# Designing a nanobody against TonB

The target is the energy transducer TonB from Bacteroidota, and the sequence may cover just one domain of it.

Target sequence: MKKIISIFTLIILCSISYGQDQKEEFTIVENMPIFKGCEKKKTQSKRDQCTNVELYKFIVKNVRYPKDLFGQGLSGTTYVTFRVDTTGKVIDERIEGKFPGESGYKFDEEALKVVRQIPTMTPGMTKGEPQAVQYTIPVRFSEK

Starting nanobody: EVQLVESGGGLVQAGGSLRLSCVASGITVRDGVLAWYRQPPGNERDWVATIMLSMTQYADSVKGRFTVSRDNAKNTLYLQMNSLEPEDTATYYCWDLFDEIWGQGTLVTVSS

Co-folded model of the target and the binder:
């Protein structure tokens, strides 16, 4: 009873979450991808935390504010979806949530550029086998 | 300037509950990647929980007992801590990932 209900619920949630791609990502990943430099942390939880921190630090450090829009006080967030494939490479980056406004597409382009620069990661693993993992992350723009 | 101010710490008996608050200024918590860390006496800061959009992540030691959440209208991050154990004794810090800004911390002491 519980197992059937849990499986049914998980399938439904994953299907809703992935839309057209629901078949690709419906496996439980035992070990999430690891960002370069986080491999030496002693526990999975610490490797995951290190990865979250270092991934977002990379984005913040490397994202470029569109030069031709600087000085207008525009700020906001582009949401980018991408996959870490079975070799650890970032692929299939796409805009999940657009930066608002008429000029938003310029921020969206910069968000895709920085995601493409993410270095190769240790791939996700399930039962010792590499597993592709999908991410959706915010890419924040502000005039600092 | 980004500022984070924690509150809600105190002395509580094992098995009890506390809710910590982190009031943010200079950023909008809705769009932020925010986290709770804690520093037990004499130890390094350990990650506790992260919130980004509606996604949350928890350290294994607190999963199922702690819940991170936010109130966008008050620009405030919360940490609901239940079933507290003496090992949860620490100074708790709010952290803004994008700006790399820490709050000043709030002390939680869990007595046995």
């Amino acid at each position: 009873m519980k197992k059937i209900i849990s499986i049914f619920t998980l399938i439904i949630l994953c299907s809703i979450s992935y839309g057209q791609d629901q078949k690709e990502e419906f496996t439980i990943v035992e070990n999430m991808p690891i960002f370069k430099g986080c491999e030496k942390k002693k526990t999975q939880s610490k490797r995951d935390q290190c990865t979250n921190v270092e991934l977002y630090k990379f984005i913040v450090k490397n994202v470029r504010y569109p030069k031709d829009l600087f000085g207008q006080g525009l700020s906001g967030t582009t949401y980018v979806t991408f996959r870490v494939d079975t070799t650890g490479k970032v692929i299939d980056e796409r805009i999940e949530g657009k930066f608002p406004g008429e000029s938003g597409y310029k921020f969206d382009e910069e968000a895709l550029k920085v995601v493409r620069q993410i270095p190769t990661m240790t791939p996700g693993m399930t039962k010792g086998e590499p597993q592709a993992v999908q991410y959706t992350i915010p890419v924040r723009f502000s005039e600092k | 300037e980004v500022q984070l101010v924690e509150s809600g710490g105190g002395l509580v008996q094992a098995g009890g509950s506390l809710r910590l608050s982190c009031v943010a200024s200079g950023i909008t918590v809705r769009d932020g990647v925010l986290a709770w860390y804690r520093q037990p006496p004499g130890n390094e800061r350990d990650w506790v929980a992260t919130i980004m959009l509606s996604m949350t992540q928890y350290a294994d030691s607190v999963k199922g007992r702690f819940t991170v959440s936010r109130d966008n209208a008050k620009n405030t991050l919360y940490l609901q801590m239940n079933s507290l154990e003496p090992e949860d004794t620490a100074t708790y810090y709010c952290w803004d990932l994008f700006d790399e800004i820490w709050g000043q911390g709030t002390l939680v002491t869990v007595s046995s």

The site combines a helical face of the target, including Q49, N52 and Y56, with strands carrying T77, Y79, T136, P138 and R140. Numbering is sequential along each chain and follows no antibody scheme.

Every structure here, and every gain, loss or tie, is a computational estimate rather than a measurement. Each trial makes one substitution in the reference, the best design so far. The first reference is the starting nanobody, which the model cannot place on the target with confidence.

## Trial 1: L53W

What does tryptophan do in place of this CDR2 leucine?

Result: By the model, binding is about as likely as before. W53 rests against target Y79, T136 and P138, but leucine has no reliable pose for comparison. The substitution is not kept.

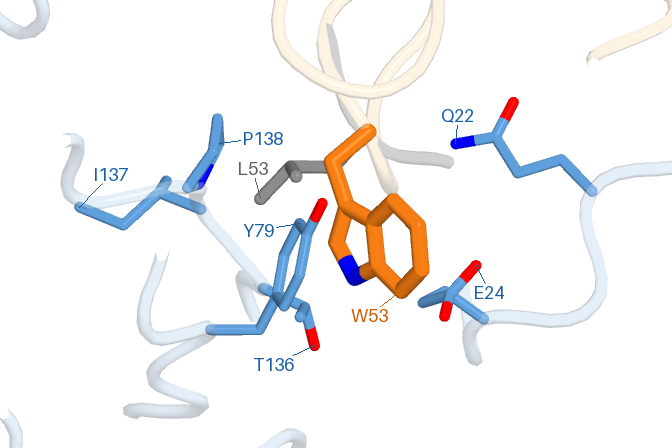
L53W near target Y79, T136 and P138, with the old binder laid onto the new pose (old side chain gray, new one orange, target residues blue). These views use one predicted model apiece and draw its polar contacts as dashes; some don't hold up in repeat predictions, and the text doesn't count them.

## Trial 2: A59Y

How does tyrosine compare with alanine at the end of CDR2?

Result: The modelled chance of binding is essentially unchanged. Y59 reaches target S45 on the helical face without evident benefit, so alanine stays.

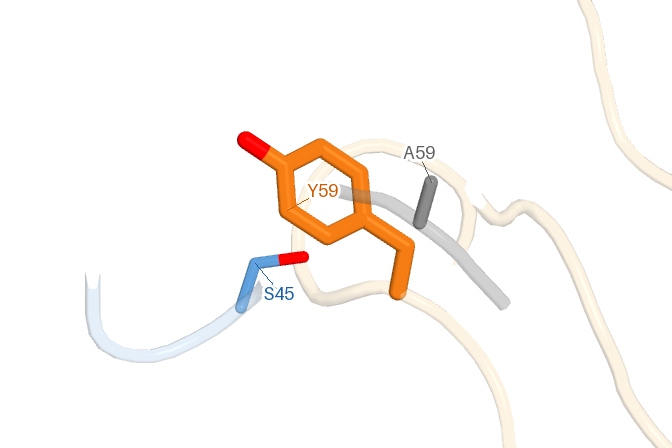
A59Y beside target S45.

## Trial 3: D31T

What happens when this CDR1 aspartate becomes threonine?

Result: The model finds the variant less likely to bind. The substitution removes a negative charge, but neither design has a dependable pose, so contacts cannot explain the decline.

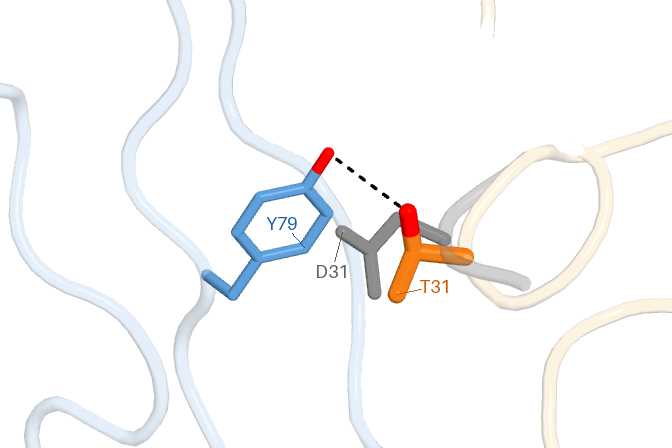
D31T near target Y79, with the old binder laid onto the new pose.

## Trial 4: Q57L

How does leucine fare in place of a polar glutamine in CDR2?

Result: Binding becomes more likely, by the model. The nanobody now has a defined pose, although L57 only grazes target M32. A nonpolar side chain may suit this spot, but so slight a contact explains little. Q57L becomes the reference.

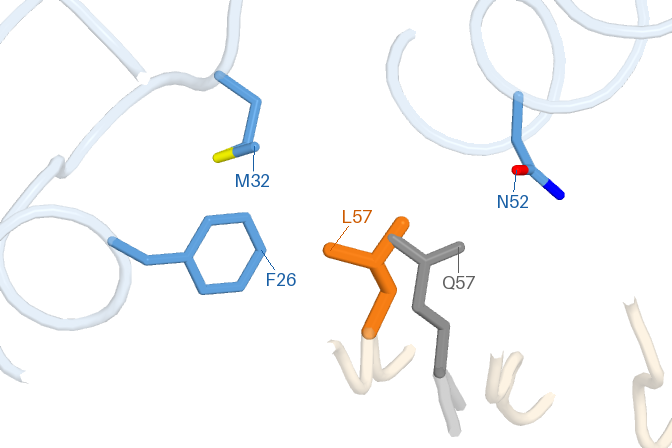
Q57L among target F26, M32 and N52.

## Trial 5: M52W

What follows from exchanging this CDR2 methionine for tryptophan?

Result: The variant is far less likely to bind, by the model. Binder M52 nestles against target Y56, I137 and P138, whereas with W52 the pose becomes uncertain. The rigid double ring is probably too large for the space between helix and strand.

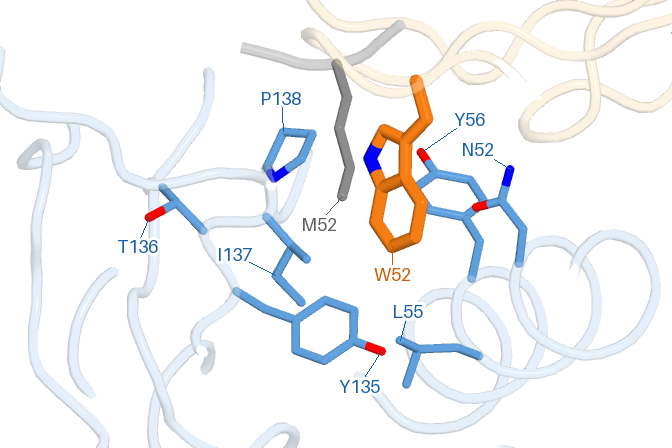
M52W with target Y56, I137, P138 and their neighbours.

## Trial 6: T50I

What is the effect of isoleucine at this CDR2 threonine?

Result: The predicted likelihood of binding falls sharply. T50 only brushes target N52, yet with I50 the model can no longer place the nanobody reliably. That light contact does not account for the loss, though the missing hydroxyl or the added bulk might.

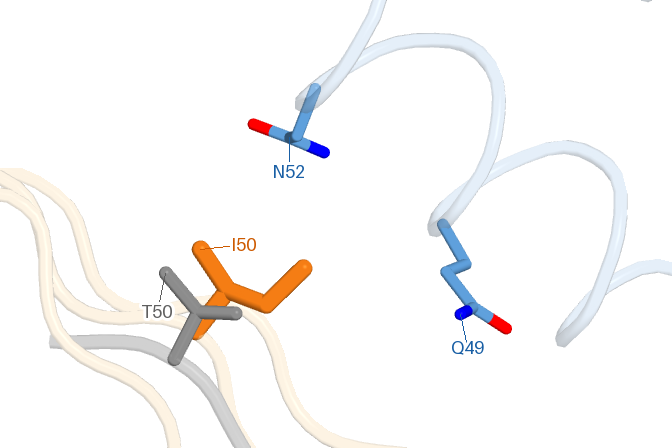
T50I near target Q49 and N52.

## Trial 7: F98V

How does valine compare with phenylalanine in CDR3?

Result: Valine makes binding less likely in the model. F98 spans target Y56 and V60 on the helix and P138 and R140 on the strand, while V98 keeps only the helix contacts. The ring's reach across both surfaces appears to matter.

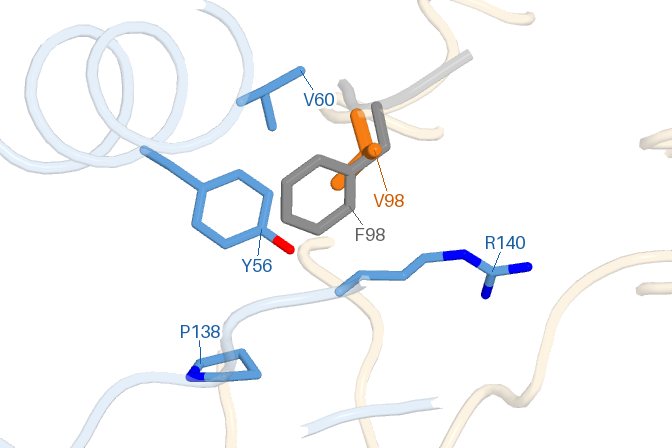
F98V with target Y56, V60, P138 and R140.

## Trial 8: L53H

What does histidine do at binder position 53?

Result: This design is less likely to bind, by the model. L53 lies against target Y79, T136 and I137, and H53 retains Y79 and T136. Binder M52 also loses I137, although T50 gains a hydrogen bond to target N52. A polar ring seems a poorer match than leucine for this largely nonpolar patch.

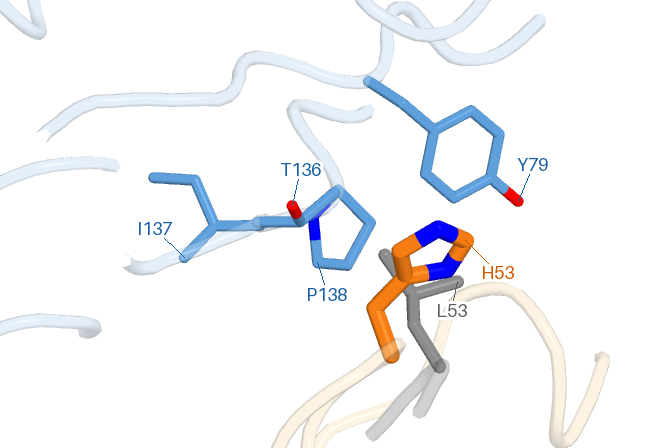
H53 and the original leucine of L53H with target Y79, T136, I137 and P138.

## Trial 9: D31T

How does threonine at position 31 fare with Q57L present?

Result: Again the model rates binding less likely. D31 hydrogen-bonds to target Y79, whereas T31 leans on that residue and bonds to it through the backbone. Binder D46 gains a salt bridge to target K46, but L53 loses target I137. A backbone bond may be a poor substitute for one from the carboxylate.

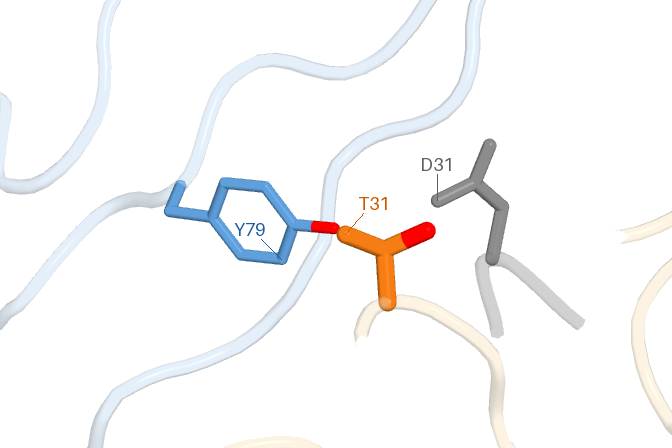
D31T beside target Y79.

## Trial 10: L53E

What happens when binder position 53 carries a negative charge?

Result: Predicted binding becomes less likely. E53 trades leucine's nonpolar contacts for a hydrogen bond to target Y79 and a salt bridge to R140, and the pose shifts. Binder D46, M55 and L97 gain contacts with target K46, F8 and K57, respectively. Meanwhile binder D31 loses its bond to Y79, M52 leaves I137 and M55 leaves Y135. The new polar pairings apparently do not repay what is displaced.

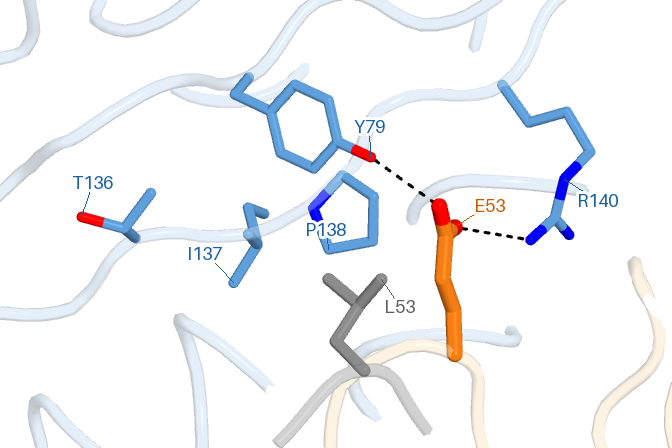
L53E with target Y79, T136, I137, P138 and R140.

## Trial 11: M55I

How does isoleucine behave in place of methionine at this CDR2 position?

Result: The model sees about the same chance of binding. M55 touches target F26 and Y135, while I55 has no consistent partner, and binder R30 gains a hydrogen bond to target Y79. Methionine's contacts look dispensable, but the reference is unchanged.

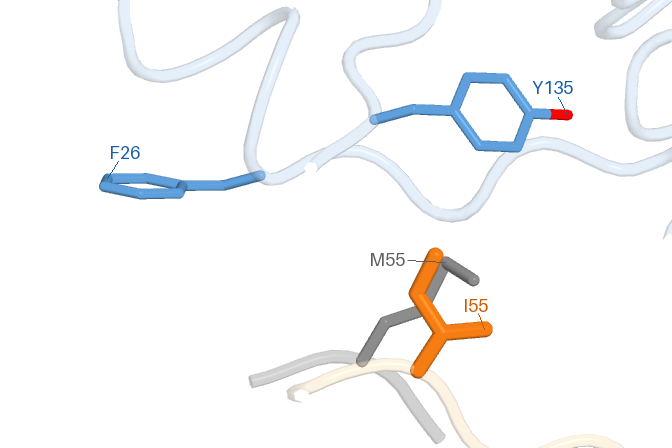
M55I near target F26 and Y135.

## Trial 12: D31L

What does leucine do at position 31 in CDR1?

Result: Binding is far less likely, according to the model, and no reliable pose remains. Leucine is close to aspartate in shape, but its side chain cannot hydrogen-bond to target Y79, which suggests that polarity matters here.

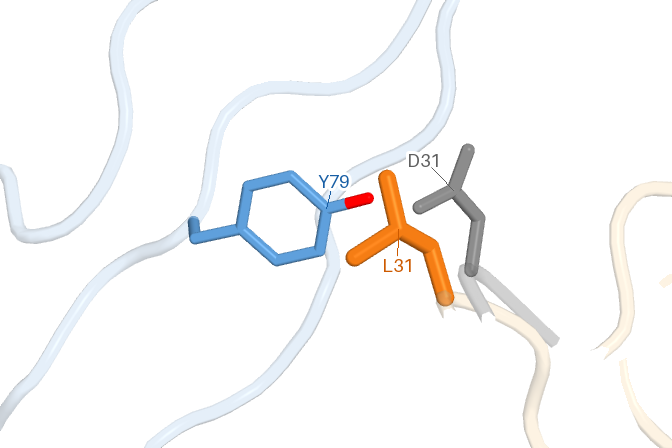
D31L near target Y79, with the variant laid onto the earlier design's pose.

## Trial 13: D31W

How does a large aromatic side chain fare at the same position?

Result: Tryptophan, too, leaves the nanobody far less likely to bind in the model, with its placement uncertain. It removes the carboxylate that bonds to target Y79 and may also crowd the strand.

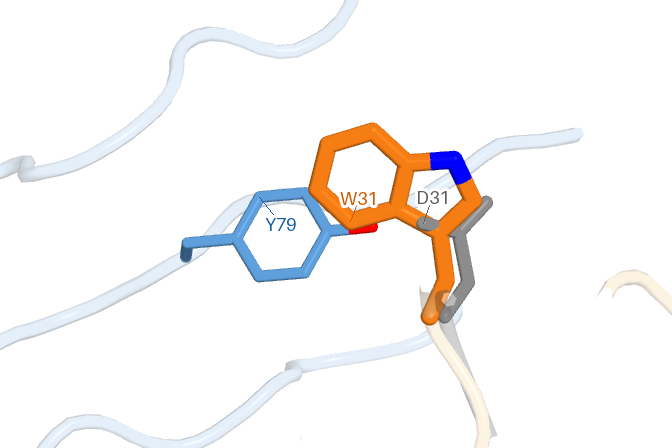
D31W near target Y79, with the variant laid onto the earlier design's pose.

## Trial 14: M55K

What is the effect of lysine at position 55 in CDR2?

Result: By the model, this variant is more likely to bind. K55 contacts target M32 instead of F26 and Y135. Binder M52 loses target Y56 and I137, and L53 also loses I137, so the contacts do not explain the gain. Since isoleucine changed little here, a charged residue may simply suit a partly exposed position. The reference is now Q57L+M55K.

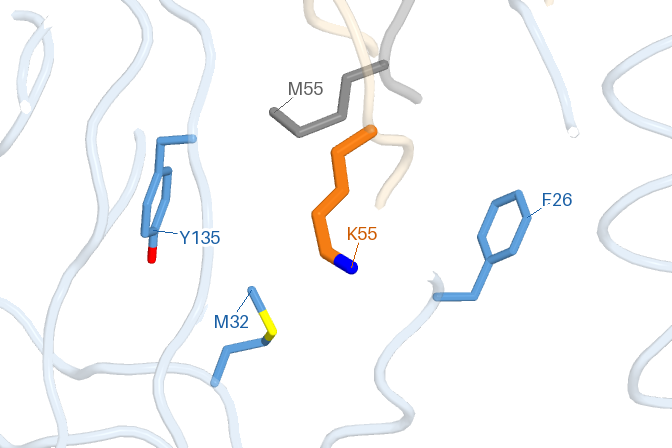
M55K with target F26, M32 and Y135.

## Trial 15: L53G

What happens when binder position 53 has no side chain?

Result: The model makes binding far less likely and cannot settle on a pose. Glycine gives up leucine's contacts with target Y79 and T136 and may loosen the loop. Together with histidine and glutamate, it points to a need for nonpolar bulk here.

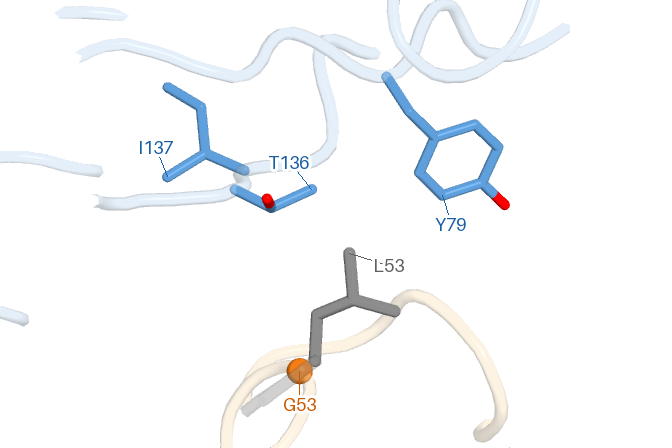
L53G near target Y79, T136 and I137, with the variant laid onto the earlier design's pose.

## Trial 16: M52I

How does isoleucine compare with methionine at binder position 52?

Result: The nanobody becomes far more likely to bind, by the model. In the reference, M52 contacts target N52, and I52 keeps this while adding Y56 and P138. Binder L57 moves from target N52 to Q49. A compact, branched side chain probably fills the gap between helix and strand better than flexible methionine or bulky tryptophan. Q57L+M55K+M52I becomes the reference.

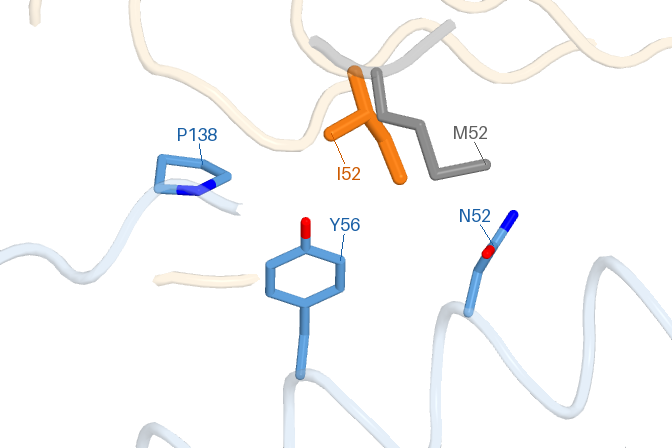
M52I with target N52, Y56 and P138.

## Trial 17: T50V

What changes when the hydroxyl of T50 becomes a methyl group?

Result: The computed chance of binding drops steeply. In this reference T50 hydrogen-bonds to target Q49, whereas V50 only skims Q49 and N52. Binder W47 also loses its hydrogen bond to Q49, and D31 loses target T77. Valine matches threonine in size, so the hydroxyl is the likely requirement, which also fits the isoleucine result.

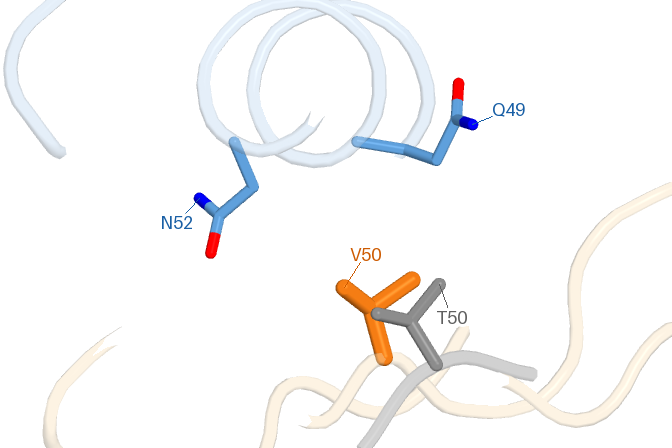
T50V beside target Q49 and N52.

## Trial 18: D31E

What does lengthening the acidic side chain at position 31 do?

Result: Glutamate is far less likely to support binding, by the model. D31 now sits against target T77 and Y79 and hydrogen-bonds to both. E31 keeps only the bond to T77, and binder L57 loses target Q49. The charge is the same, so aspartate's shorter reach appears to matter alongside its polarity.

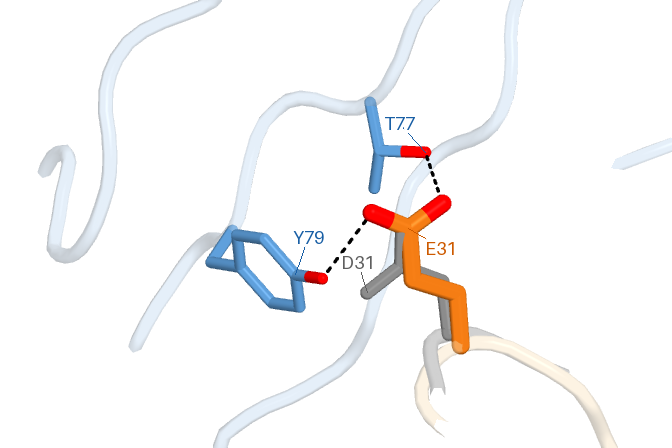
D31E with target T77 and Y79.

## The final design

The best design overall is Q57L+M55K+M52I, with all its substitutions in CDR2. By the model, it is far more likely to bind than the starting nanobody, and its interface is predicted with confidence.

Final sequence: EVQLVESGGGLVQAGGSLRLSCVASGITVRDGVLAWYRQPPGNERDWVATIILSKTLYADSVKGRFTVSRDNAKNTLYLQMNSLEPEDTATYYCWDLFDEIWGQGTLVTVSS

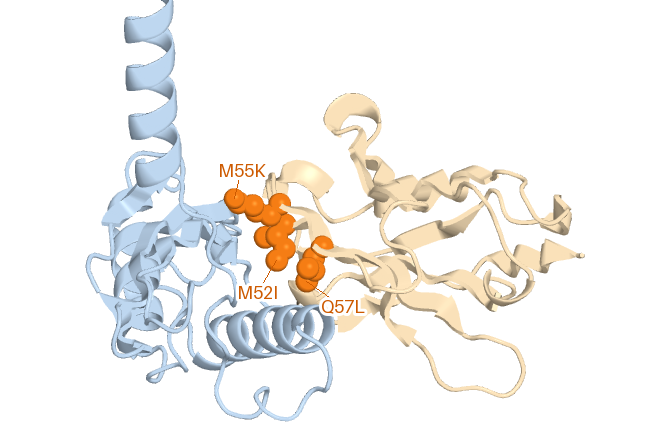
The whole final complex, with the target pale blue, the binder pale orange and the side chains of Q57L+M55K+M52I as orange spheres.

## What this target wants from a binder

The predictions favor a nonpolar centre that joins the target's helix to its strands. Binder position 52 does best with compact isoleucine against target N52, Y56 and P138. Position 53 needs nonpolar bulk, such as leucine, against Y79, T136 and P138, and position 98 prefers a ring long enough to reach from Y56 and V60 to P138 and R140. Leucine is favored at binder position 57, beside target D48 and Q49. Lysine is favored at position 55, for reasons the contacts leave unclear.

Around this centre, the predictions favor precisely sized polar side chains: binder D31 for target T77 and Y79, and binder T50 for target Q49.

Other contacts appear in the final model but are untested by substitution. Binder Y37 and W47 hydrogen-bond to target Q49, and D60 to S45. Binder V33, W95 and L97 cover the patch formed by target V53 and Y56, and D99 forms a salt bridge with R140.

The predictions argue against tryptophan at binder position 52, polar side chains or glycine at 53, valine at 98, loss of the hydroxyl at 50, and every replacement tried for D31, even glutamate.